The target is a DUF3718 domain-containing protein from Colwelliaceae: MKVTYYIVFFVFTYTLLPTPSYAFNISKNICEYIAADDKKRLRKLLKQNRLKLRKLFTHISCNADNMLIFAAKRKTNKVGELLVKKLPKEVLKEHLAETESLSPEIATLIKERIK

The starting antibody Fv, its heavy (HC) and light (LC) chains each numbered sequentially: VH: DVQLQESGPSLVKPSQTLSLTCSVTGDTRGVFGWSWIRKFPGNRLEYMGYVAKDGETGYNPSLKSRISITRDTSKNQYYLDLNSVTTEDTATYYCANDDSDYWGQGTLVTVSA VL: DIVLTQSPATLSVTPGNSVSLSCRASQSVLKLLHWYQQKSHESPRLLIKFASTLESGIPSRFSGSGSGTDFTLSINSVETEDFGMYFCQQGLSDPDTFGGGTKLEIK

Predicted complex (target, then binder):
């Protein structure tokens, strides 16, 4: 009984688990680098893959937040600086008020950029 | 709604510069930039580049030495200049917003001696 | 550059039947894959954005699926107005690229 259960459970679990179909786990890495305030790895990821941050911004969510709000909530200022430098000014203007309530430091960078 | 319309010459000689204008009307509040796309004979589409509202540009590397995209925000006009054209640049040229929700009607440009 | 390969190149269908169009990317584009329809003498029209999101005003018989490298546009019960060219486009990596197109034609 234990051996039969183990064999069935192992096969069942293995065959039912979604396999990553992704050769490239971009969204997970982006959120992890933002959470870790890892500006260098984030910048490298964007450059090496020729990624358009303005396109990613509308599509990537980190814990149900967009990248800018996620950085502001976590107060990850090095990544916040990179995001403020790279995002379109219109996106920054749209999120300034919410960002200011979460991180005055990142909001100051936005204000300087959109001046 | 946003409306775009391309204008410019329909015939350009080899080695000349192809210059097109995109005229934009309507509500542009949600638009972050404008792009140029062309369709070759045989139905191949090529993204040429963009200009953002703040003036930032990005060009297809295959065209980078020959292409310039500029804007005149006071006229709501956006311009494509493609230098040193050859017959291989014969295509229908479209302008579109950056999200490609809105496209102009397209203008056919023939490059011929 | 990311190459998008569409298949079949031409698809002949009797109105009322359903079809599926394939787009395969040379590397992952996540879900940043968009579908356009272009009828003769018209501009491209966005149908599906982000692999599966139906654009406003597009009939519900159109649907999209996939992520990563393999994407499908499905048309349930093809109507005569659906004949034309269909293109996929990736917007993740510069430069944006388009597939070679699938021509949907009457059988």
């Amino acid at each position: 009984m234990k051996v039969t259960y183990y064999i069935v459970f192992f096969v069942f679990t293995y065959t039912l688990l979604p396999t990553p179909s992704y050769a490239f786990n971009i969204s997970k890495n982006i959120c992890e680098y933002i959470a870790a305030d890892d500006k260098k790895r984030l910048r490298k990821l964007l450059k090496q893959n020729r990624l358009k941050l303005r396109k990613l911004f509308t599509h990537i969510s980190c814990n149900a937040d967009n990248m800018l709000i996620f950085a502001a909530k976590r107060k990850t200022n090095k990544v916040g600086e990179l995001l403020v430098k790279k995002l379109p000014k219109e996106v920054l203007k749209e999120h300034l008020a919410e960002t200011e309530s979460l991180s005055p430091e990142i909001a100051t960078l936005i204000k300087e950029r959109i001046k | 709604d946003v409306q775009l319309q391309e204008s410019g010459p329909s015939l350009v000689k080899p080695s000349q510069t192809l210059s097109l204008t995109c005229s934009v009307t309507g509500d542009t509040r949600g638009v972050f930039g404008w792009s140029w796309i062309r369709k070759f004979p045989g139905n191949r589409l090529e993204y040429m580049g963009y200009v953002a509202k703040d003036g930032e540009t990005g060009y297809n590397p295959s065209l980078k030495s020959r292409i310039s995209i500029t804007r005149d925000t006071s006229k709501n006009q956006y311009y494509l200049d493609l230098n040193s054209v050859t017959t291989e640049d014969t295509a229908t040229y479209y302008c579109a917003n950056d999200d490609s929700d809105y496209w102009g009607q397209g203008t056919l440009v023939t490059v011929s001696a | 550059d990311i190459v998008l390969t569409q298949s079949p190149a031409t698809l002949s269908v009797t109105p009322g039947n359903s079809v599926s169009l394939s787009c395969r990317a040379s590397q992952s584009v996540l879900k940043l894959l968009h579908w356009y329809q272009q009828k003769s003498h018209e501009s491209p029209r966005l149908l599906i954005k982000f692999a599966s999101t139906l654009e406003s005003g597009i009939p519900s018989r159109f649907s999209g699926s996939g992520s990563g490298t393999d994407f499908t546009l499905s048309i349930n019960s093809v109507e005569t107005e659906d004949f034309g060219m269909y293109f996929c486009q990736q917007g993740l990596s510069d430069p944006d690229t388009f597939g070679g197109g699938t021509k949907l034609e009457i059988k």

All structures and binding outcomes here are predictions from modeled complexes, not measurements.

Trial 1 combines HC D99Y + LC S93R, in CDR-H3 and CDR-L3. The starting design serves as the current lead, and it has no reliable pose from which to read contacts. The predicted effect on binding is negative. The variant has no reliable pose either, so contacts cannot explain the result.

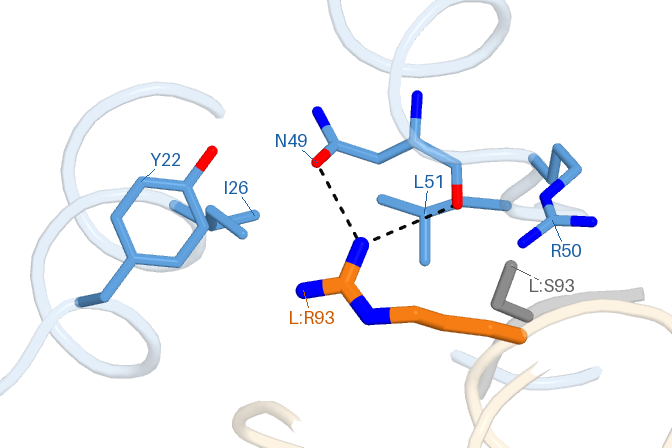
LC S93R near target Asn49, Arg50 and Leu51, with the old side chain gray, the new one orange and target residues blue. Throughout, dashed lines are the polar contacts of just the one model drawn; only those that persist from model to model count as bonds in the text.

Trial 2, HC D54N + D98Y + D101E, replaces one aspartate in CDR-H2 and two in CDR-H3, all with unknown partners. This binder is predicted to underperform the current lead. Its placement on the target remains uncertain.

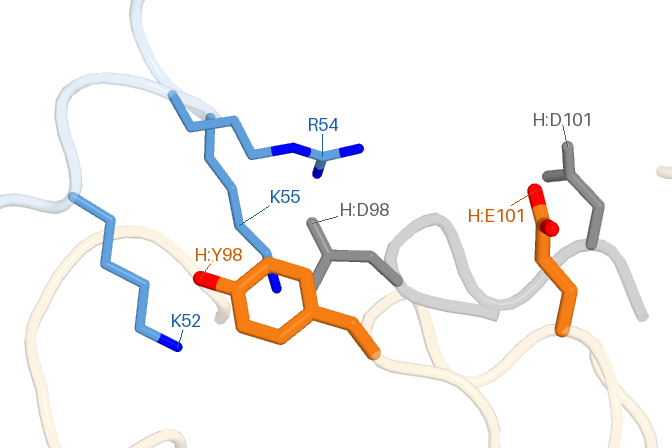
HC D98Y + D101E with target Lys52, Arg54 and Lys55.

Trial 3, LC L30G, removes a CDR-L1 side chain whose contacts are likewise undefined. Computed binding deteriorates, again without a dependable structure to suggest why.

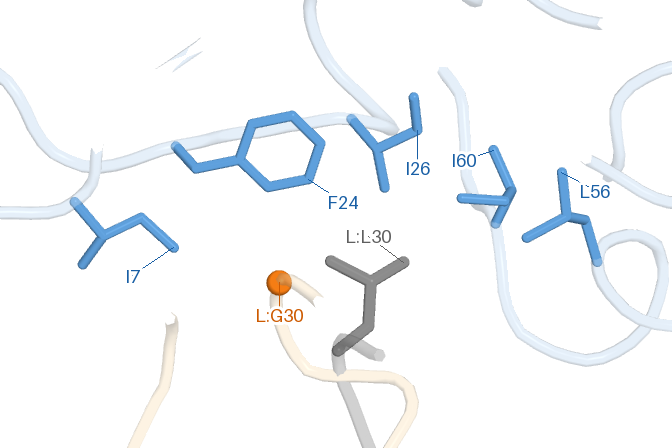
LC L30G with target Phe24, Ile26, Leu56 and Ile60.

Trial 4, LC L32Y + L92F, substitutes aromatic rings for two leucines of unknown role in CDR-L1 and CDR-L3. Predicted binding trails that of the current lead. The pose is still unresolved, and the starting design stays.

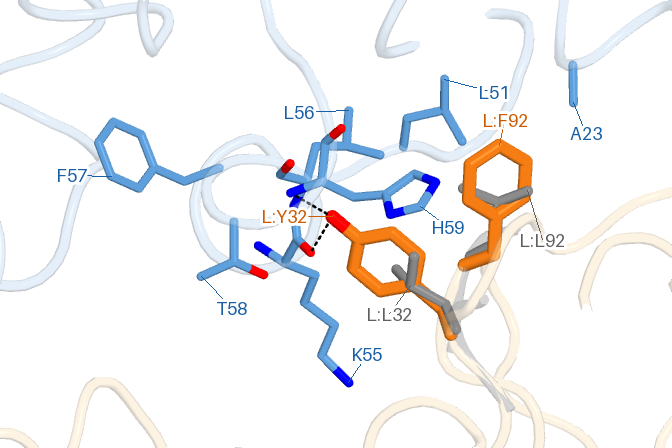
LC L32Y + L92F with target Leu51, Lys55, Leu56 and His59, the old binder overlaid on the new pose.

Trial 5, LC G91D + L92I, alters two CDR-L3 neighbors with no established contacts. The variant is expected to associate far more readily and becomes the current lead. A defined pose emerges, in which LC Asp91 lies against target Lys55 and forms a salt bridge with it. LC Ile92 rests on target Leu51 and Leu56, and its backbone hydrogen-bonds to that of target Lys52. A charge pair beside a hydrophobic contact plausibly anchors the loop, though the trial does not separate the two changes.

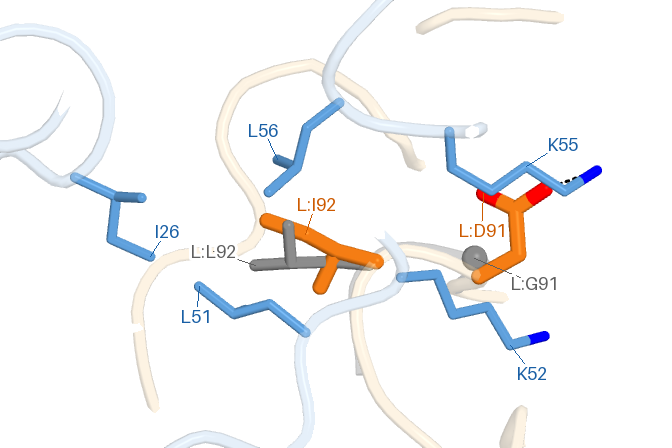
LC G91D + L92I with target Leu51, Lys52, Lys55 and Leu56.

Trial 6 makes LC L30T + S93Y. The leucine contacts target Ile60, and the serine hydrogen-bonds to the backbone of target Asn49 and Arg50. The modeled effect on binding is negative. LC Thr30 finds no lasting partner, LC Tyr93 trades the hydrogen bonds for packing against target Asn49 and Leu51, and LC Asp94 loses its salt bridge to target Lys52. The ring's contacts apparently do not repay these losses.

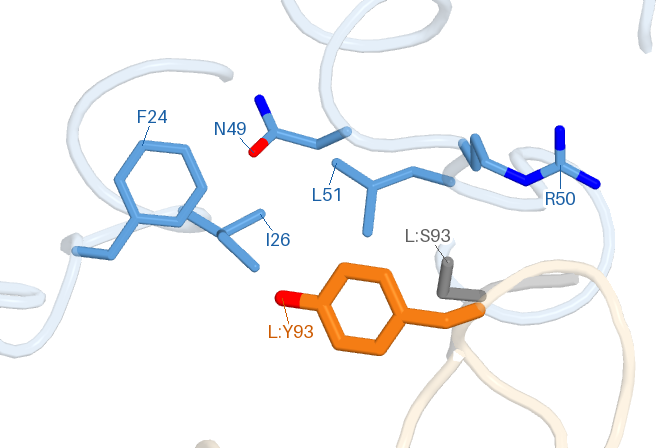
LC S93Y with target Asn49, Arg50 and Leu51.

Trial 7, LC D91S + I92L, replaces the aspartate paired with target Lys55 and the isoleucine on target Leu51 and Leu56. This binder is predicted to underperform the current lead by a wide margin. LC Leu92 keeps the isoleucine's contacts, whereas LC Ser91 only grazes target Lys52 and Lys55. HC Asp54 gains contact with target Lys89. The missing salt bridge is the likeliest cause of the drop, although leucine's different shape may contribute.

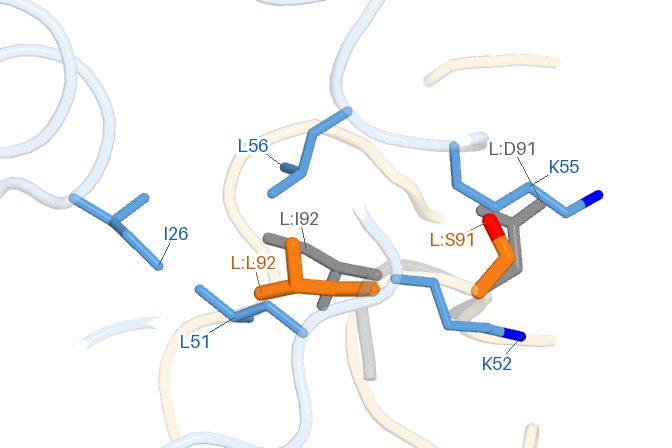
LC D91S + I92L with target Leu51, Lys52, Lys55 and Leu56.

Trial 8 pairs HC A52L + LC S93A. The CDR-H2 alanine has no consistent contact, while the serine bonds to the target backbone at Asn49 and Arg50. Predicted binding improves greatly, and both changes are kept. HC Leu52 reaches target Arg54, and LC Ala93 merely brushes the target from Asn49 to Lys52. The leucine may supply useful packing, and the serine's hydrogen bonds seem dispensable, but neither change is tested alone.

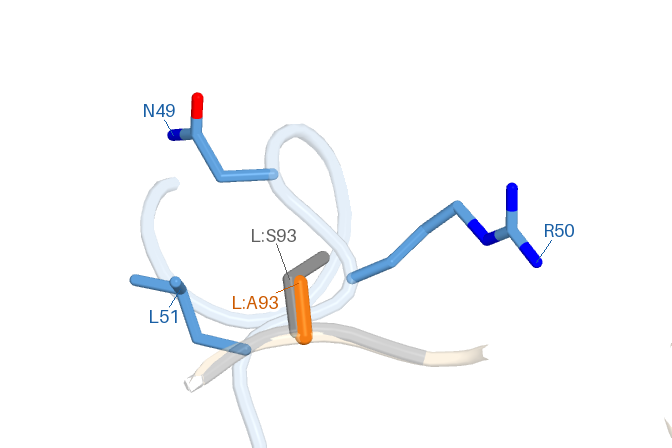
LC S93A with target Asn49, Arg50 and Leu51.

Trial 9, HC L52E + LC I92G, exchanges the leucine on target Arg54 and the isoleucine on target Leu51 and Leu56. Computed binding falls behind that of the current lead. The binder adopts a different pose, with HC Glu52 forming salt bridges to target Arg43, Lys85 and Lys86 and LC Gly92 scarcely meeting the target. New charge pairs seem not to make up for the lost packing.

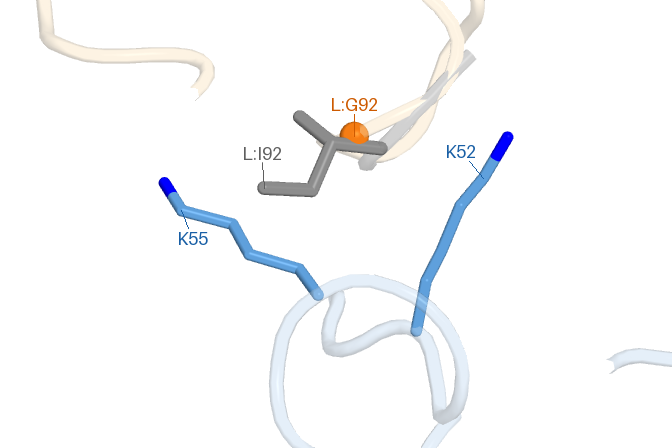
LC I92G with target Lys52 and Lys55, the old binder overlaid on the new pose.

Trial 10, LC D96S, removes a CDR-L3 carboxylate that pairs with target Lys52. The variant is expected to associate about as readily as the current lead, and the change is not kept. LC Ser96 hardly reaches the lysine, but LC Asp91 now bridges to it, which probably compensates. Target His59 meanwhile gains contact with LC Phe50 and loses it with LC Leu30.

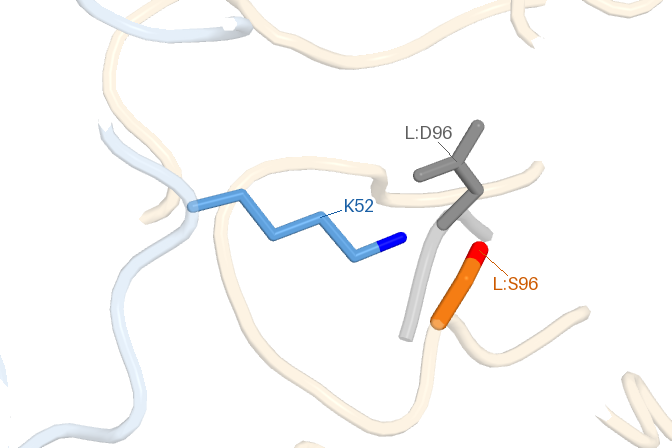
LC D96S with target Lys52.

Trial 11, HC D54E, lengthens a CDR-H2 side chain that forms a salt bridge with target Arg113. The predicted effect on binding is positive, and the change is carried forward. HC Glu54 keeps the bridge, lies against target Lys89 and hydrogen-bonds to its backbone. A backbone hydrogen bond also appears between LC Asp91 and target Lys52. The extra methylene likely lets the same charge reach more partners.

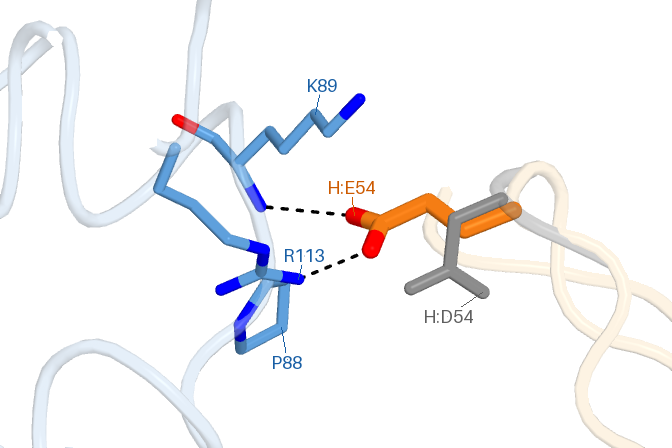
HC D54E with target Pro88, Lys89 and Arg113.

Trial 12 combines HC G58F + HC S100L + LC F50T. Neither HC residue has a steady partner, and the CDR-L2 phenylalanine only skims target Thr58 and His59. The variant is predicted to outbind the current lead and replaces it. LC Thr50 settles against target His59 and HC Phe32 against target Arg54, while the backbone hydrogen bond between LC Asp91 and target Lys52 disappears. The smaller threonine may fit better. The two new HC residues still make no steady target contact, but could act indirectly.

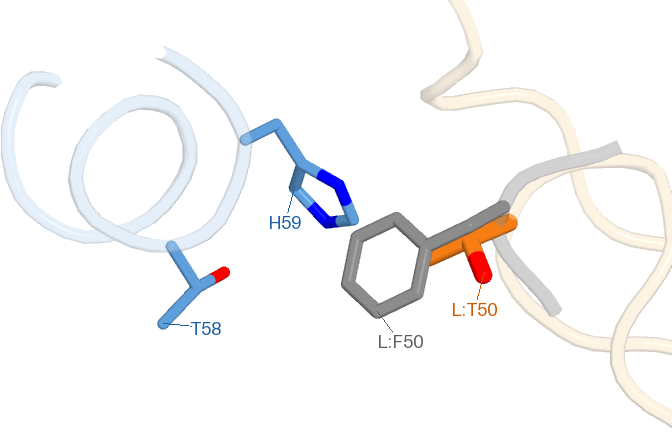
LC F50T with target Thr58 and His59.

Trial 13, LC D91K, reverses the charge of the residue paired with target Lys55. Modeled binding deteriorates sharply. LC Lys91 still touches that lysine, bringing two positive charges together. Packing is also lost between HC Phe32 and target Arg54, and between LC Leu32 and target Lys55. Repulsion is the probable cause, and a need for negative charge here also fits the glycine and serine variants.

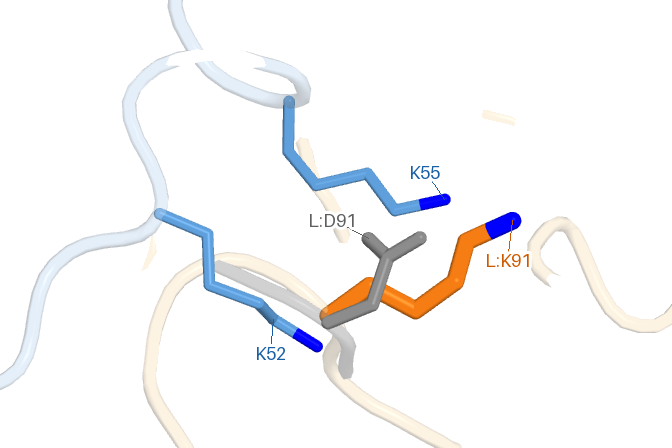
LC D91K with target Lys52 and Lys55.

Trial 14, HC Y50F, takes the hydroxyl from a CDR-H2 tyrosine lying against target Arg54. Predicted binding trails that of the current lead. HC Phe50 makes no stable contact, HC Leu52 leaves the arginine, and HC Asp98 loses its salt bridge and backbone hydrogen bond with target Lys55. HC Asp99 does gain a bridge to target Arg54. The hydroxyl may help hold the ring and its neighbors in position.

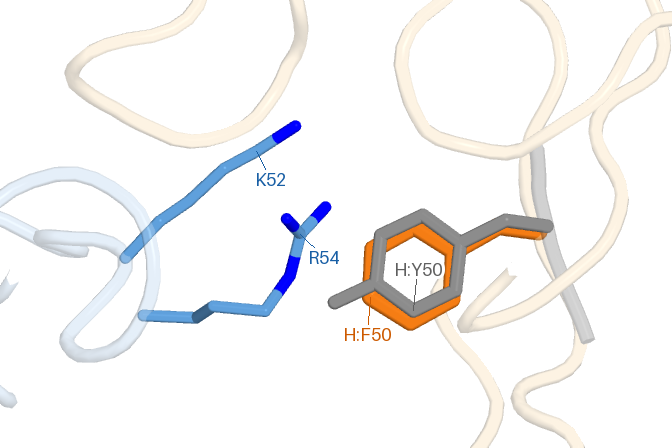
HC Y50F with target Lys52 and Arg54.

Trial 15 makes HC E54I + LC L32V + LC I92L. On the target, the glutamate engages Lys89 and Arg113, the leucine Lys55 and His59, and the isoleucine Leu51, Lys52 and Leu56. The variant is expected to associate far less readily. HC Ile54 retains only a glancing contact with target Arg113, LC Val32 keeps only target His59, and LC Leu92 preserves the isoleucine's contacts. HC Tyr50 also leaves target Arg54, and HC Asp98 loses its backbone hydrogen bond with target Lys55. Lost charge pairing and shorter reach may both matter, but their shares are unknown.

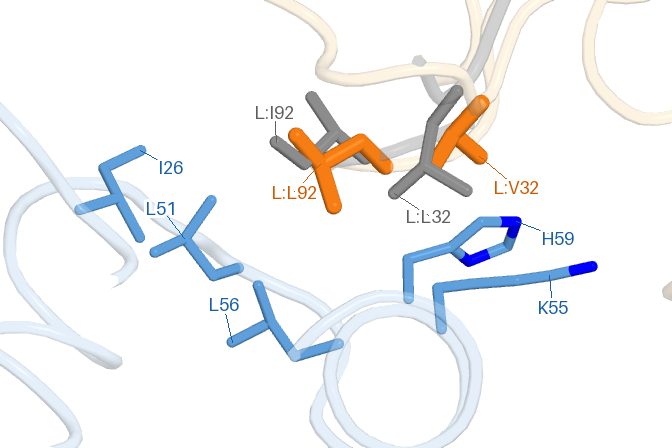
LC L32V + I92L with target Leu51, Lys55, Leu56 and His59.

The best design comes from trial 12. It carries HC A52L + D54E + G58F + S100L and LC F50T + G91D + L92I + S93A, has a confidently modeled interface, and is predicted to bind far better than the start.

Its sequence: VH: DVQLQESGPSLVKPSQTLSLTCSVTGDTRGVFGWSWIRKFPGNRLEYMGYVLKEGETFYNPSLKSRISITRDTSKNQYYLDLNSVTTEDTATYYCANDDLDYWGQGTLVTVSA VL: DIVLTQSPATLSVTPGNSVSLSCRASQSVLKLLHWYQQKSHESPRLLIKTASTLESGIPSRFSGSGSGTDFTLSINSVETEDFGMYFCQQDIADPDTFGGGTKLEIK

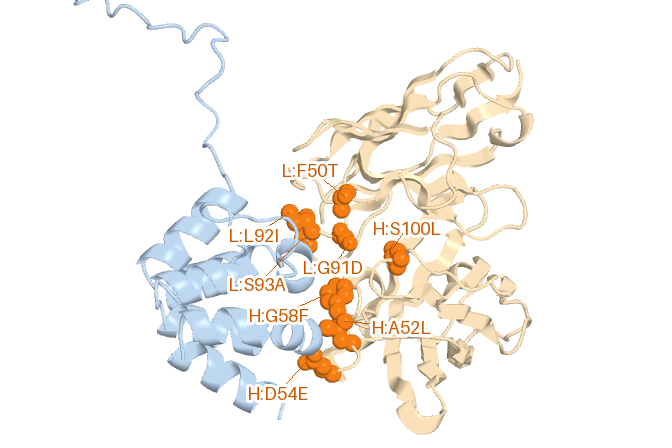
The final complex, target pale blue and binder pale orange, with side chains that differ from the start as orange spheres.

The predictions favor acidic side chains placed against this target's lysines and arginines. The best supported are aspartate at LC 91, facing target Lys55, and glutamate at HC 54, reaching target Lys89 and Arg113. In the final model, HC Asp98 pairs with target Arg54 and Lys55, HC Asp99 with target Lys55, and LC Asp1 with target Arg50. LC Asp94 and the replaceable LC Asp96 share target Lys52, while HC Lys53 meets the acidic target Glu90.

Around these charges, the models favor close packing: LC Ile92 on target Leu51 and Leu56, LC Leu30 on target Ile60, LC Leu32 and Thr50 on target His59, and HC Phe32, Tyr50 and Leu52 around target Arg54. Alanine suits LC 93, where arginine and tyrosine appear only in combinations predicted to bind worse. The predictions argue against a positive or neutral residue at LC 91, removing the hydroxyl of HC Tyr50 or the charge of HC Glu54, and trading hydrophobic contacts for smaller or charged side chains.